The target is a molybdenum-binding transcriptional regulator from Rhodospirillales.

Target sequence: MHADLRVRFLHPSGAIGPGKIALLEAIDRTGSISAAARSLDMTFRRAWFLVETMNTAFREPVIRTSVGGREGGGAGLTALGQEVVARYRRTEEEARKVAEPHLRWLEETLKEQEADAPAGDDTAATEPPAG

Starting binder sequence: MLDLSEEEILAMSSREAQLAVINQKSSREGKRIAARKLVEEAIEAYRNADEGEREEAYEDLKFYAYVYRRRNEGSKSEEFRELYEEYLKIAESH

The predicted pose of the binder on its target:
Amino acid sequence: MHADLRVRFLHPSGAIGPGKIALLEAIDRTGSISAAARSLDMTFRRAWFLVETMNTAFREPVIRTSVGGREGGGAGLTALGQEVVARYRRTEEEARKVAEPHLRWLEETLKEQEADAPAGDDTAATEPPAG
Amino acid sequence: MLDLSEEEILAMSSREAQLAVINQKSSREGKRIAARKLVEEAIEAYRNADEGEREEAYEDLKFYAYVYRRRNEGSKSEEFRELYEEYLKIAESH
């Protein structure tokens, strides 16, 4: 089924959506910002900026790093970072259950596409404004 | 708290400085110095970039300048104001 649901938490301090959550999960999985970025086909600059943004948006850091060691140190989630991921994924899971019959209705009523149409991207809002 | 001197931070590689900015153990001042170093290096890289490199160098500068501004929010530092104005002139002409 091609019809799908995207969840974003919206707040004046920043949005939390699939892209930021995927980065947190990749850092948790790989132990490295560089490796996480590669796994998501993302530049290190972009991953670094997302990490900086998230660590300044919350009252406490969500990502911790260590200095030194092999490959320039490691990274992981703080307890707050783990909680953010867990709450997001639980919300997403429950929202998909509610949306399921409506997504099936959309799939049945929308025309089948031959070429991919790009879906909206929630990570675009994390780029710095011009000037 | 990781209490590195300005001299130690300025001697870091660019990657080490990037990591210092986001490291939870870096002091507030240490993060600010690392962010400044990144902007200064990115300005130099932009000015030295040839035609094929200029857009990528500008993207680096743009992201570092944004973080540097965020790390100096509310500051009355002349150092911050002068460096950030230098960036703004580049952004205006790019």

All structures and effects described here were predicted by computation, and none was measured in the lab.

The first mutant changed E to P at position 73 of the binder, a loop residue with no lasting contact with the target. The change was predicted to stabilize the complex and was carried forward. P73 made no lasting contact either, so any benefit was probably indirect, perhaps a stiffer loop.

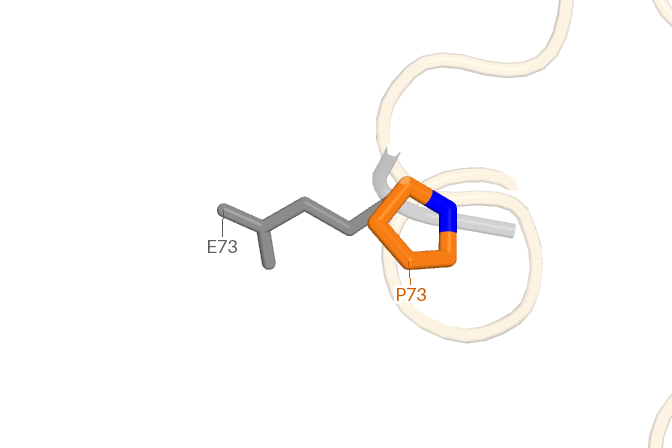
E to P at position 73, with no target residue near enough to draw; close-ups show old side chains in gray, new ones in orange and target residues in blue. The close-ups each come from a single predicted structure, whose polar contacts are dashed; the discussion ignores those that don't recur across predictions.

In the binder's fourth helix, E to W at position 59 replaced an acid lying near the like charge of target E127. Predicted affinity decreased, and the change was dropped. W59 only grazed target R45, R46, T126 and E127, while contacts shifted elsewhere. The large ring apparently found too little surface to settle against.

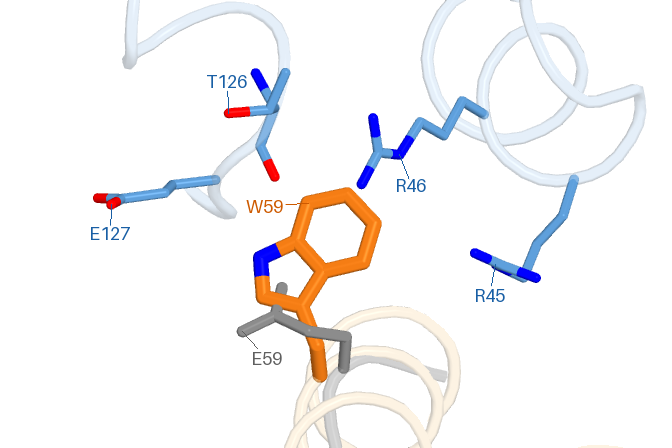
E to W at position 59, with target R45, R46, T126 and E127.

The next mutant combined D to Y at position 60 and R to V at position 71. The old residues formed salt bridges with target R45 and E52, respectively. The predicted loss was large, and the binder could no longer be placed reliably. Lost charge pairing or the bulk of tyrosine may have been responsible.

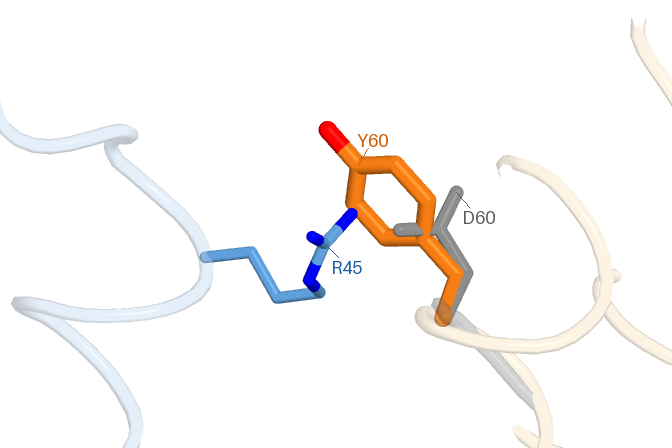
D to Y at position 60, with target R45.

D to A at position 60 came with F to L at position 63. Binder D60 paired with target R45, and F63 lay against target R45, F49 and P128. The pair was predicted to boost binding and became the best design so far. Binder A60, L63 and now Y64 all packed against target R45, and L63 kept the contact with F49, although binder E56 lost its salt bridge to R45. Nonpolar packing along the arginine's long side chain seemed able to replace charge pairing, but neither change was tested alone.

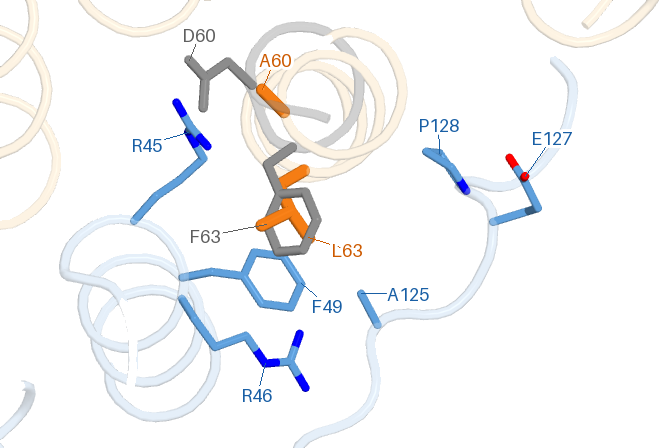
F to L at position 63 and D to A at position 60, with target residues including R45, R46 and F49.

Another mutant changed L to V at position 2, Q to W at position 24 and R to Y at position 70. Binder L2 brushed target V67, while Q24 touched target R64 and hydrogen-bonded to the backbone of T65. Binder R70 lay across target E52, T53 and T56, with a salt bridge to E52 and a hydrogen bond to T53. Predicted affinity fell sharply, and no dependable binding mode emerged. Aromatic rings probably could not reproduce the polar bonds of the glutamine and arginine.

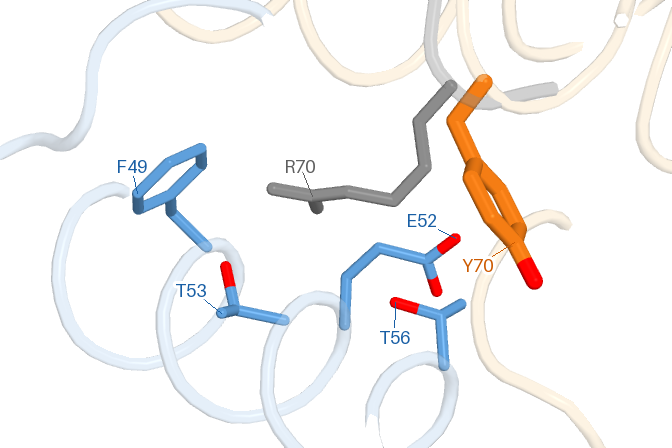
R to Y at position 70, with target F49, E52, T53 and T56.

Q to T at position 18, L to A at position 63 and Y to I at position 66 were tried together. Q18, in the binder's second helix, packed against target F44 and W48, with a backbone hydrogen bond to W48. Binder L63 touched target R45 and F49, and Y66 touched F49 and the target's tail at T126 to P128. The mutant was predicted to destabilize the complex severely, leaving its arrangement uncertain. Each new side chain was smaller, which may have left the target's aromatic patch poorly covered.

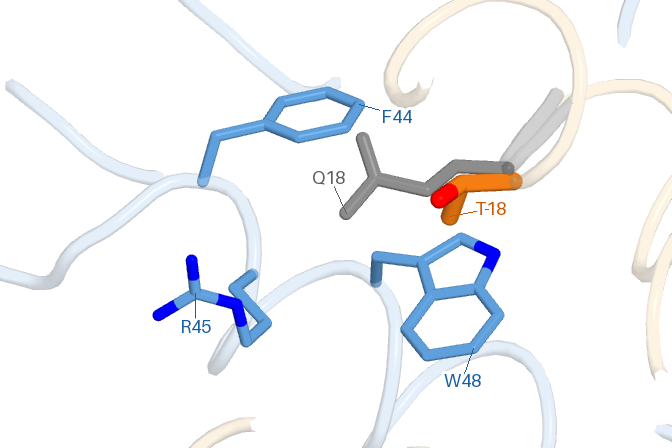
Q to T at position 18, with target F44, R45 and W48.

The following mutant carried A to T at position 60, K to E at position 62 and R to Y at position 71. In the best design so far, these residues touched target R45, the E127–P128 stretch and E52, respectively. The predicted effect was strongly negative. Binder T60 hydrogen-bonded to target R45, and binder E56 and E59 gained salt bridges to it. However, E62 lost hold of the target, Y71 offered target E52 a hydrogen bond in place of a salt bridge, and binder R70 let go of target T53. Extra polar bonds to R45 apparently did not offset these losses.

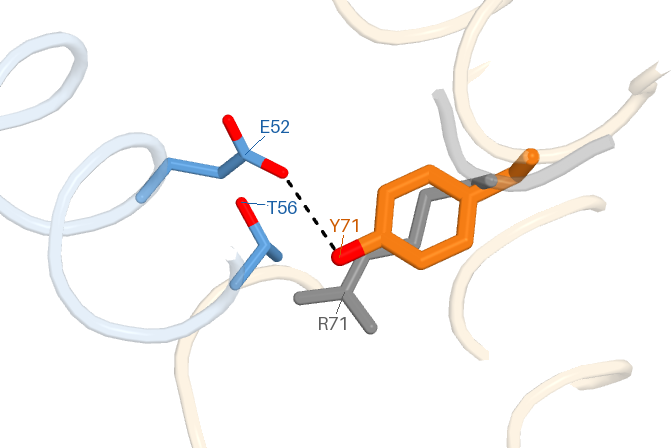
R to Y at position 71, with target E52 and T56.

Q to M at position 18 was tested alone, at the residue resting on target F44 and W48. It was predicted to diminish binding greatly, and the binder had no well-defined position. Methionine generally suits aromatic neighbors, so the contacts offered no clear explanation.

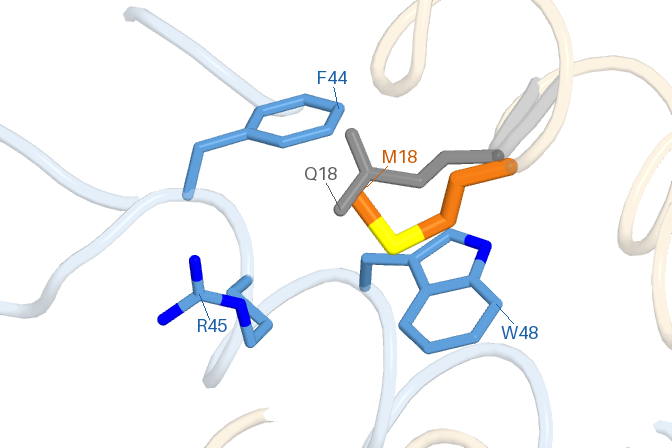
Q to M at position 18, with target F44, R45 and W48.

M to Y at position 1 was paired with Y to K at position 66. Binder M1 had no persistent target contact, whereas Y66 lay on target F49 and the tail. A large predicted loss followed, with no reliable structure for the complex. A charged lysine may have been a poor partner for the ring of F49.

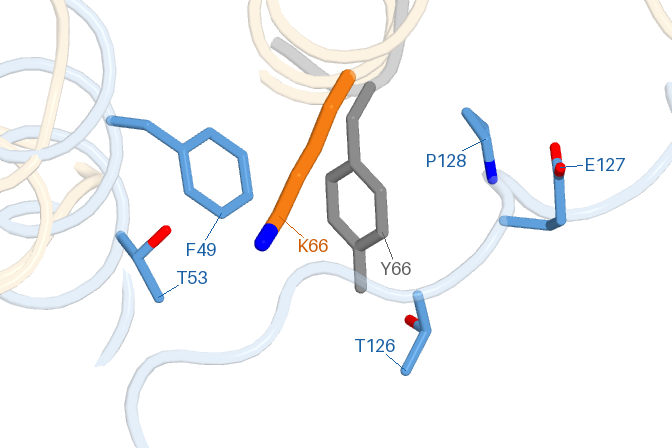
Y to K at position 66, with target F49, T53 and T126 to P128.

One mutant combined Q to N at position 18, Y to F at position 66 and R to Y at position 70. The old residues contacted target F44 and W48, target F49 and the tail, and target E52, T53 and T56, respectively. Predicted affinity decreased steeply, and the docking became uncertain. The first two changes were chemically mild, making the lost salt bridge to E52 a plausible but unproven cause.

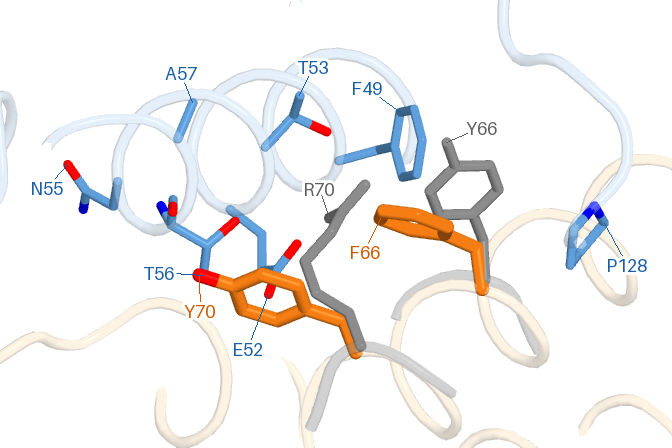
R to Y at position 70 and Y to F at position 66, with target residues including F49, E52, T53 and T56.

R to N at position 15 altered a residue that hydrogen-bonded to target S34 and leaned on target F44. Predicted affinity was essentially unchanged, and the best design so far stayed as it was. N15 made no stable contact, while binder I22 and Q24 gained hydrogen bonds along the target strand at I63 to T65. The arginine's contacts were either minor or compensated by this adjustment.

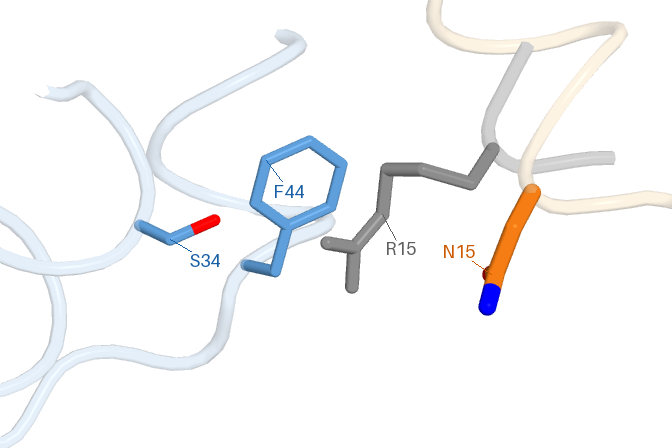
R to N at position 15, with target S34 and F44.

L to Y at position 63 came with L to F at position 88. Binder L63 sat against target R45 and F49, and L88, in the fifth helix, touched target A130. The pair was predicted to destabilize the complex greatly and gave no trustworthy placement. Position 63 had earlier held phenylalanine, so a ring alone was an unlikely cause; the added hydroxyl or the change at 88 may have mattered.

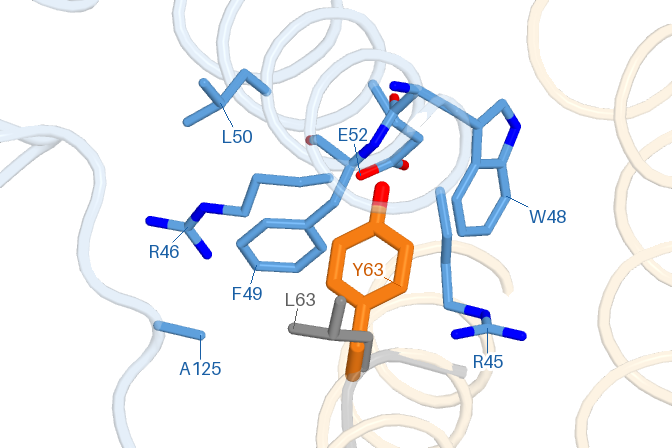
L to Y at position 63, with target residues including R45, W48 and F49.

Q to M at position 18 returned, alongside A to I at position 35 and K to R at position 62. Binder Q18 touched target F44 and W48, A35 in the third helix had no regular target contact, and K62 touched target E127 and P128. The result was a predicted gain, and all three changes were carried forward. M18 kept the old contacts and added target R45, while I35 reached target W48 as binder L38 lost touch with it. Binder L19 gained contact with target F44, and R62 lay near the like charge of target R46. Since M18 had fared badly alone, its companions evidently mattered, perhaps because I35 completed a nonpolar pocket around W48.

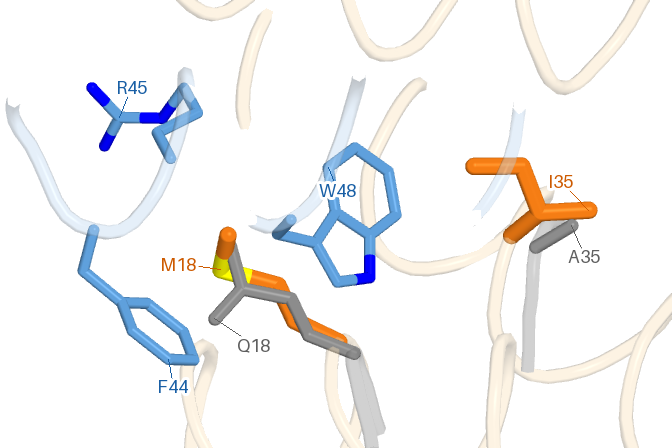
Q to M at position 18 and A to I at position 35, with target F44, R45 and W48.

M to V at position 18 was joined by N to Y at position 23. Binder M18 spanned target F44, R45 and W48, and N23, in a loop, touched target V67. Predicted affinity dropped far below that of the best design so far, with no settled orientation for the binder. Valine probably lacked methionine's reach, though the bulky tyrosine could also have interfered.

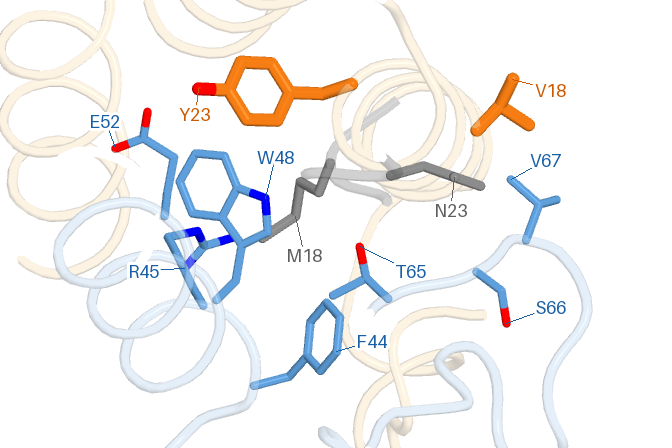
M to V at position 18 and N to Y at position 23, with target residues including F44, W48 and V67.

A further mutant changed D to N at position 3, L to F at position 4 and R to K at position 54. None of these binder residues touched the target consistently. The mutant was predicted to diminish binding severely, and the complex could not be modelled with confidence. Interface contacts did not explain this.

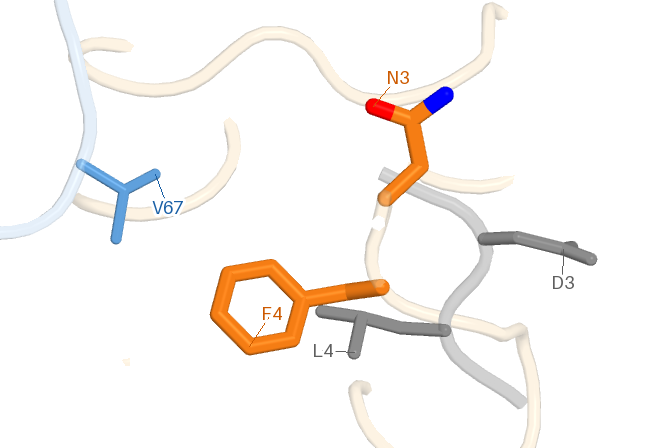
L to F at position 4 and D to N at position 3, with target V67.

Y to Q at position 64, V to I at position 67 and R to K at position 70 all lay on the binder's fourth helix. Y64 hydrogen-bonded to target R45 and packed against R45 and W48. Binder V67 nestled among target W48, F49 and E52, and R70 bonded to target E52 and T53. The predicted effect was heavily negative, with no convincing docking. Lysine kept the charge, but the lost ring, a tighter fit at 67 or the loss of arginine's broad bonding group could each have hurt.

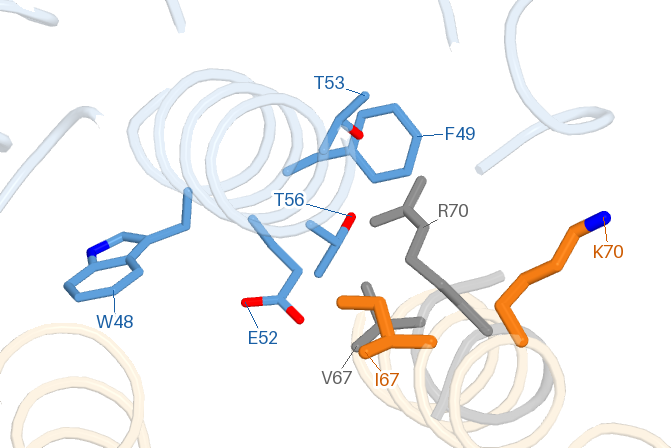
R to K at position 70 and V to I at position 67, with target W48, F49, E52, T53 and T56.

V to A at position 21, A to I at position 60 and L to T at position 63 were combined. The old residues touched target W48, target R45, and target R45 and F49, respectively. The mutant was predicted to destabilize the complex and was set aside. Binder I60 and T63 kept the same partners, but A21 hardly reached W48. Thinner nonpolar packing on W48, and possibly F49, was the likely cost.

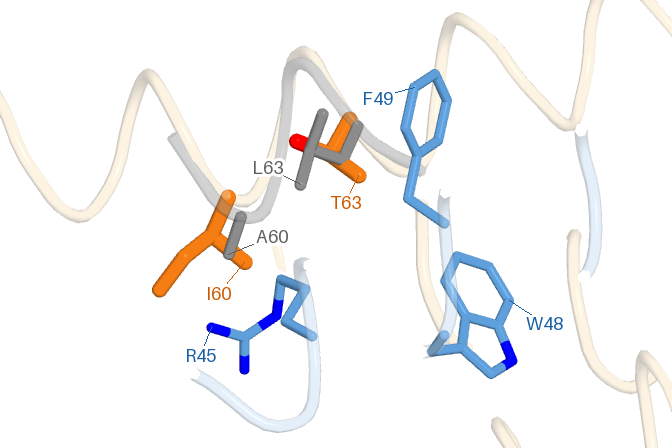
L to T at position 63 and A to I at position 60, with target R45, W48 and F49.

L to W at position 19 came with Y to L at position 64 and R to Q at position 70. Binder L19 lay on target F44 and G72, Y64 on target R45 and W48, and R70 on target E52, T53 and T56. The predicted loss was large, and the binder's placement was unresolved. Tryptophan may have crowded its site, while the other changes removed the groups bonding to R45 and pairing with the charge of E52.

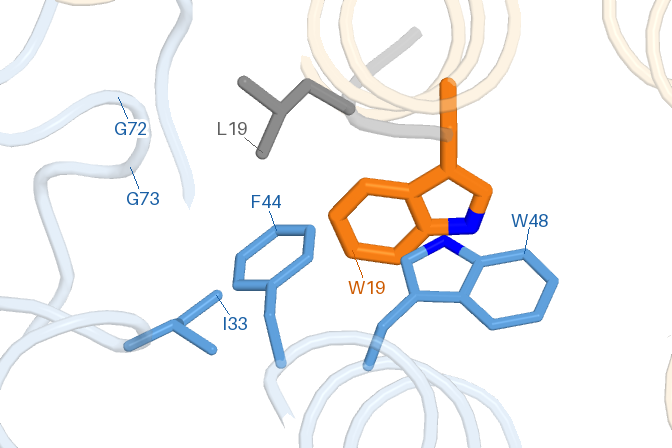
L to W at position 19, with target I33, F44, W48, G72 and G73.

The best design overall carried Q to M at position 18, A to I at 35, D to A at 60, K to R at 62, F to L at 63 and E to P at 73. Its predicted affinity was far higher than the starting binder's, and its interface was modelled with confidence.

Final binder sequence: MLDLSEEEILAMSSREAMLAVINQKSSREGKRIAIRKLVEEAIEAYRNADEGEREEAYEALRLYAYVYRRRNPGSKSEEFRELYEEYLKIAESH

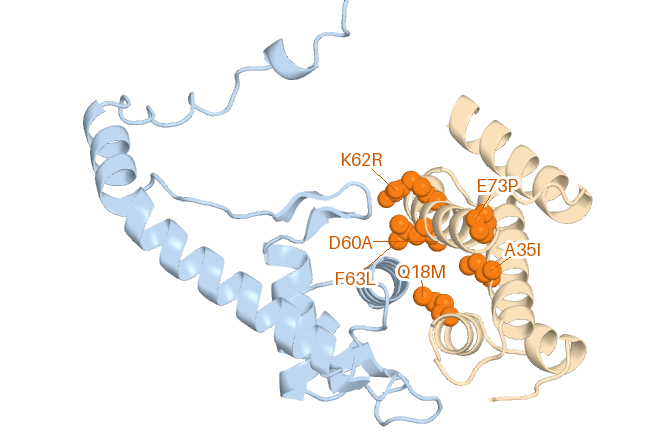
The final complex, with the target in pale blue, the binder in pale orange and side chains that differ from the start as orange spheres.

The predictions favored a binder that wrapped target F44, W48 and F49 in nonpolar side chains. Binder M18, V21, I22, I35, Y64 and V67 surrounded W48, with methionine favored at 18 only alongside I35 and R62. Binder L19 added cover on F44, and L63 and Y66 on F49. Target R45 was suited by packing from binder A60 and L63 and a hydrogen bond from Y64, without needing a salt bridge.

At the edges, the predictions favored arginines at binder positions 70 and 71 facing target E52, and Q24 hydrogen-bonding to the backbone of the target strand, whereas binder R15 appeared dispensable. They disfavored mutants that replaced those E52 partners, shrank side chains over the aromatic patch or put tryptophan at binder positions 19, 24 or 59. Most of this evidence came from combined changes, so the case against any single one remained tentative.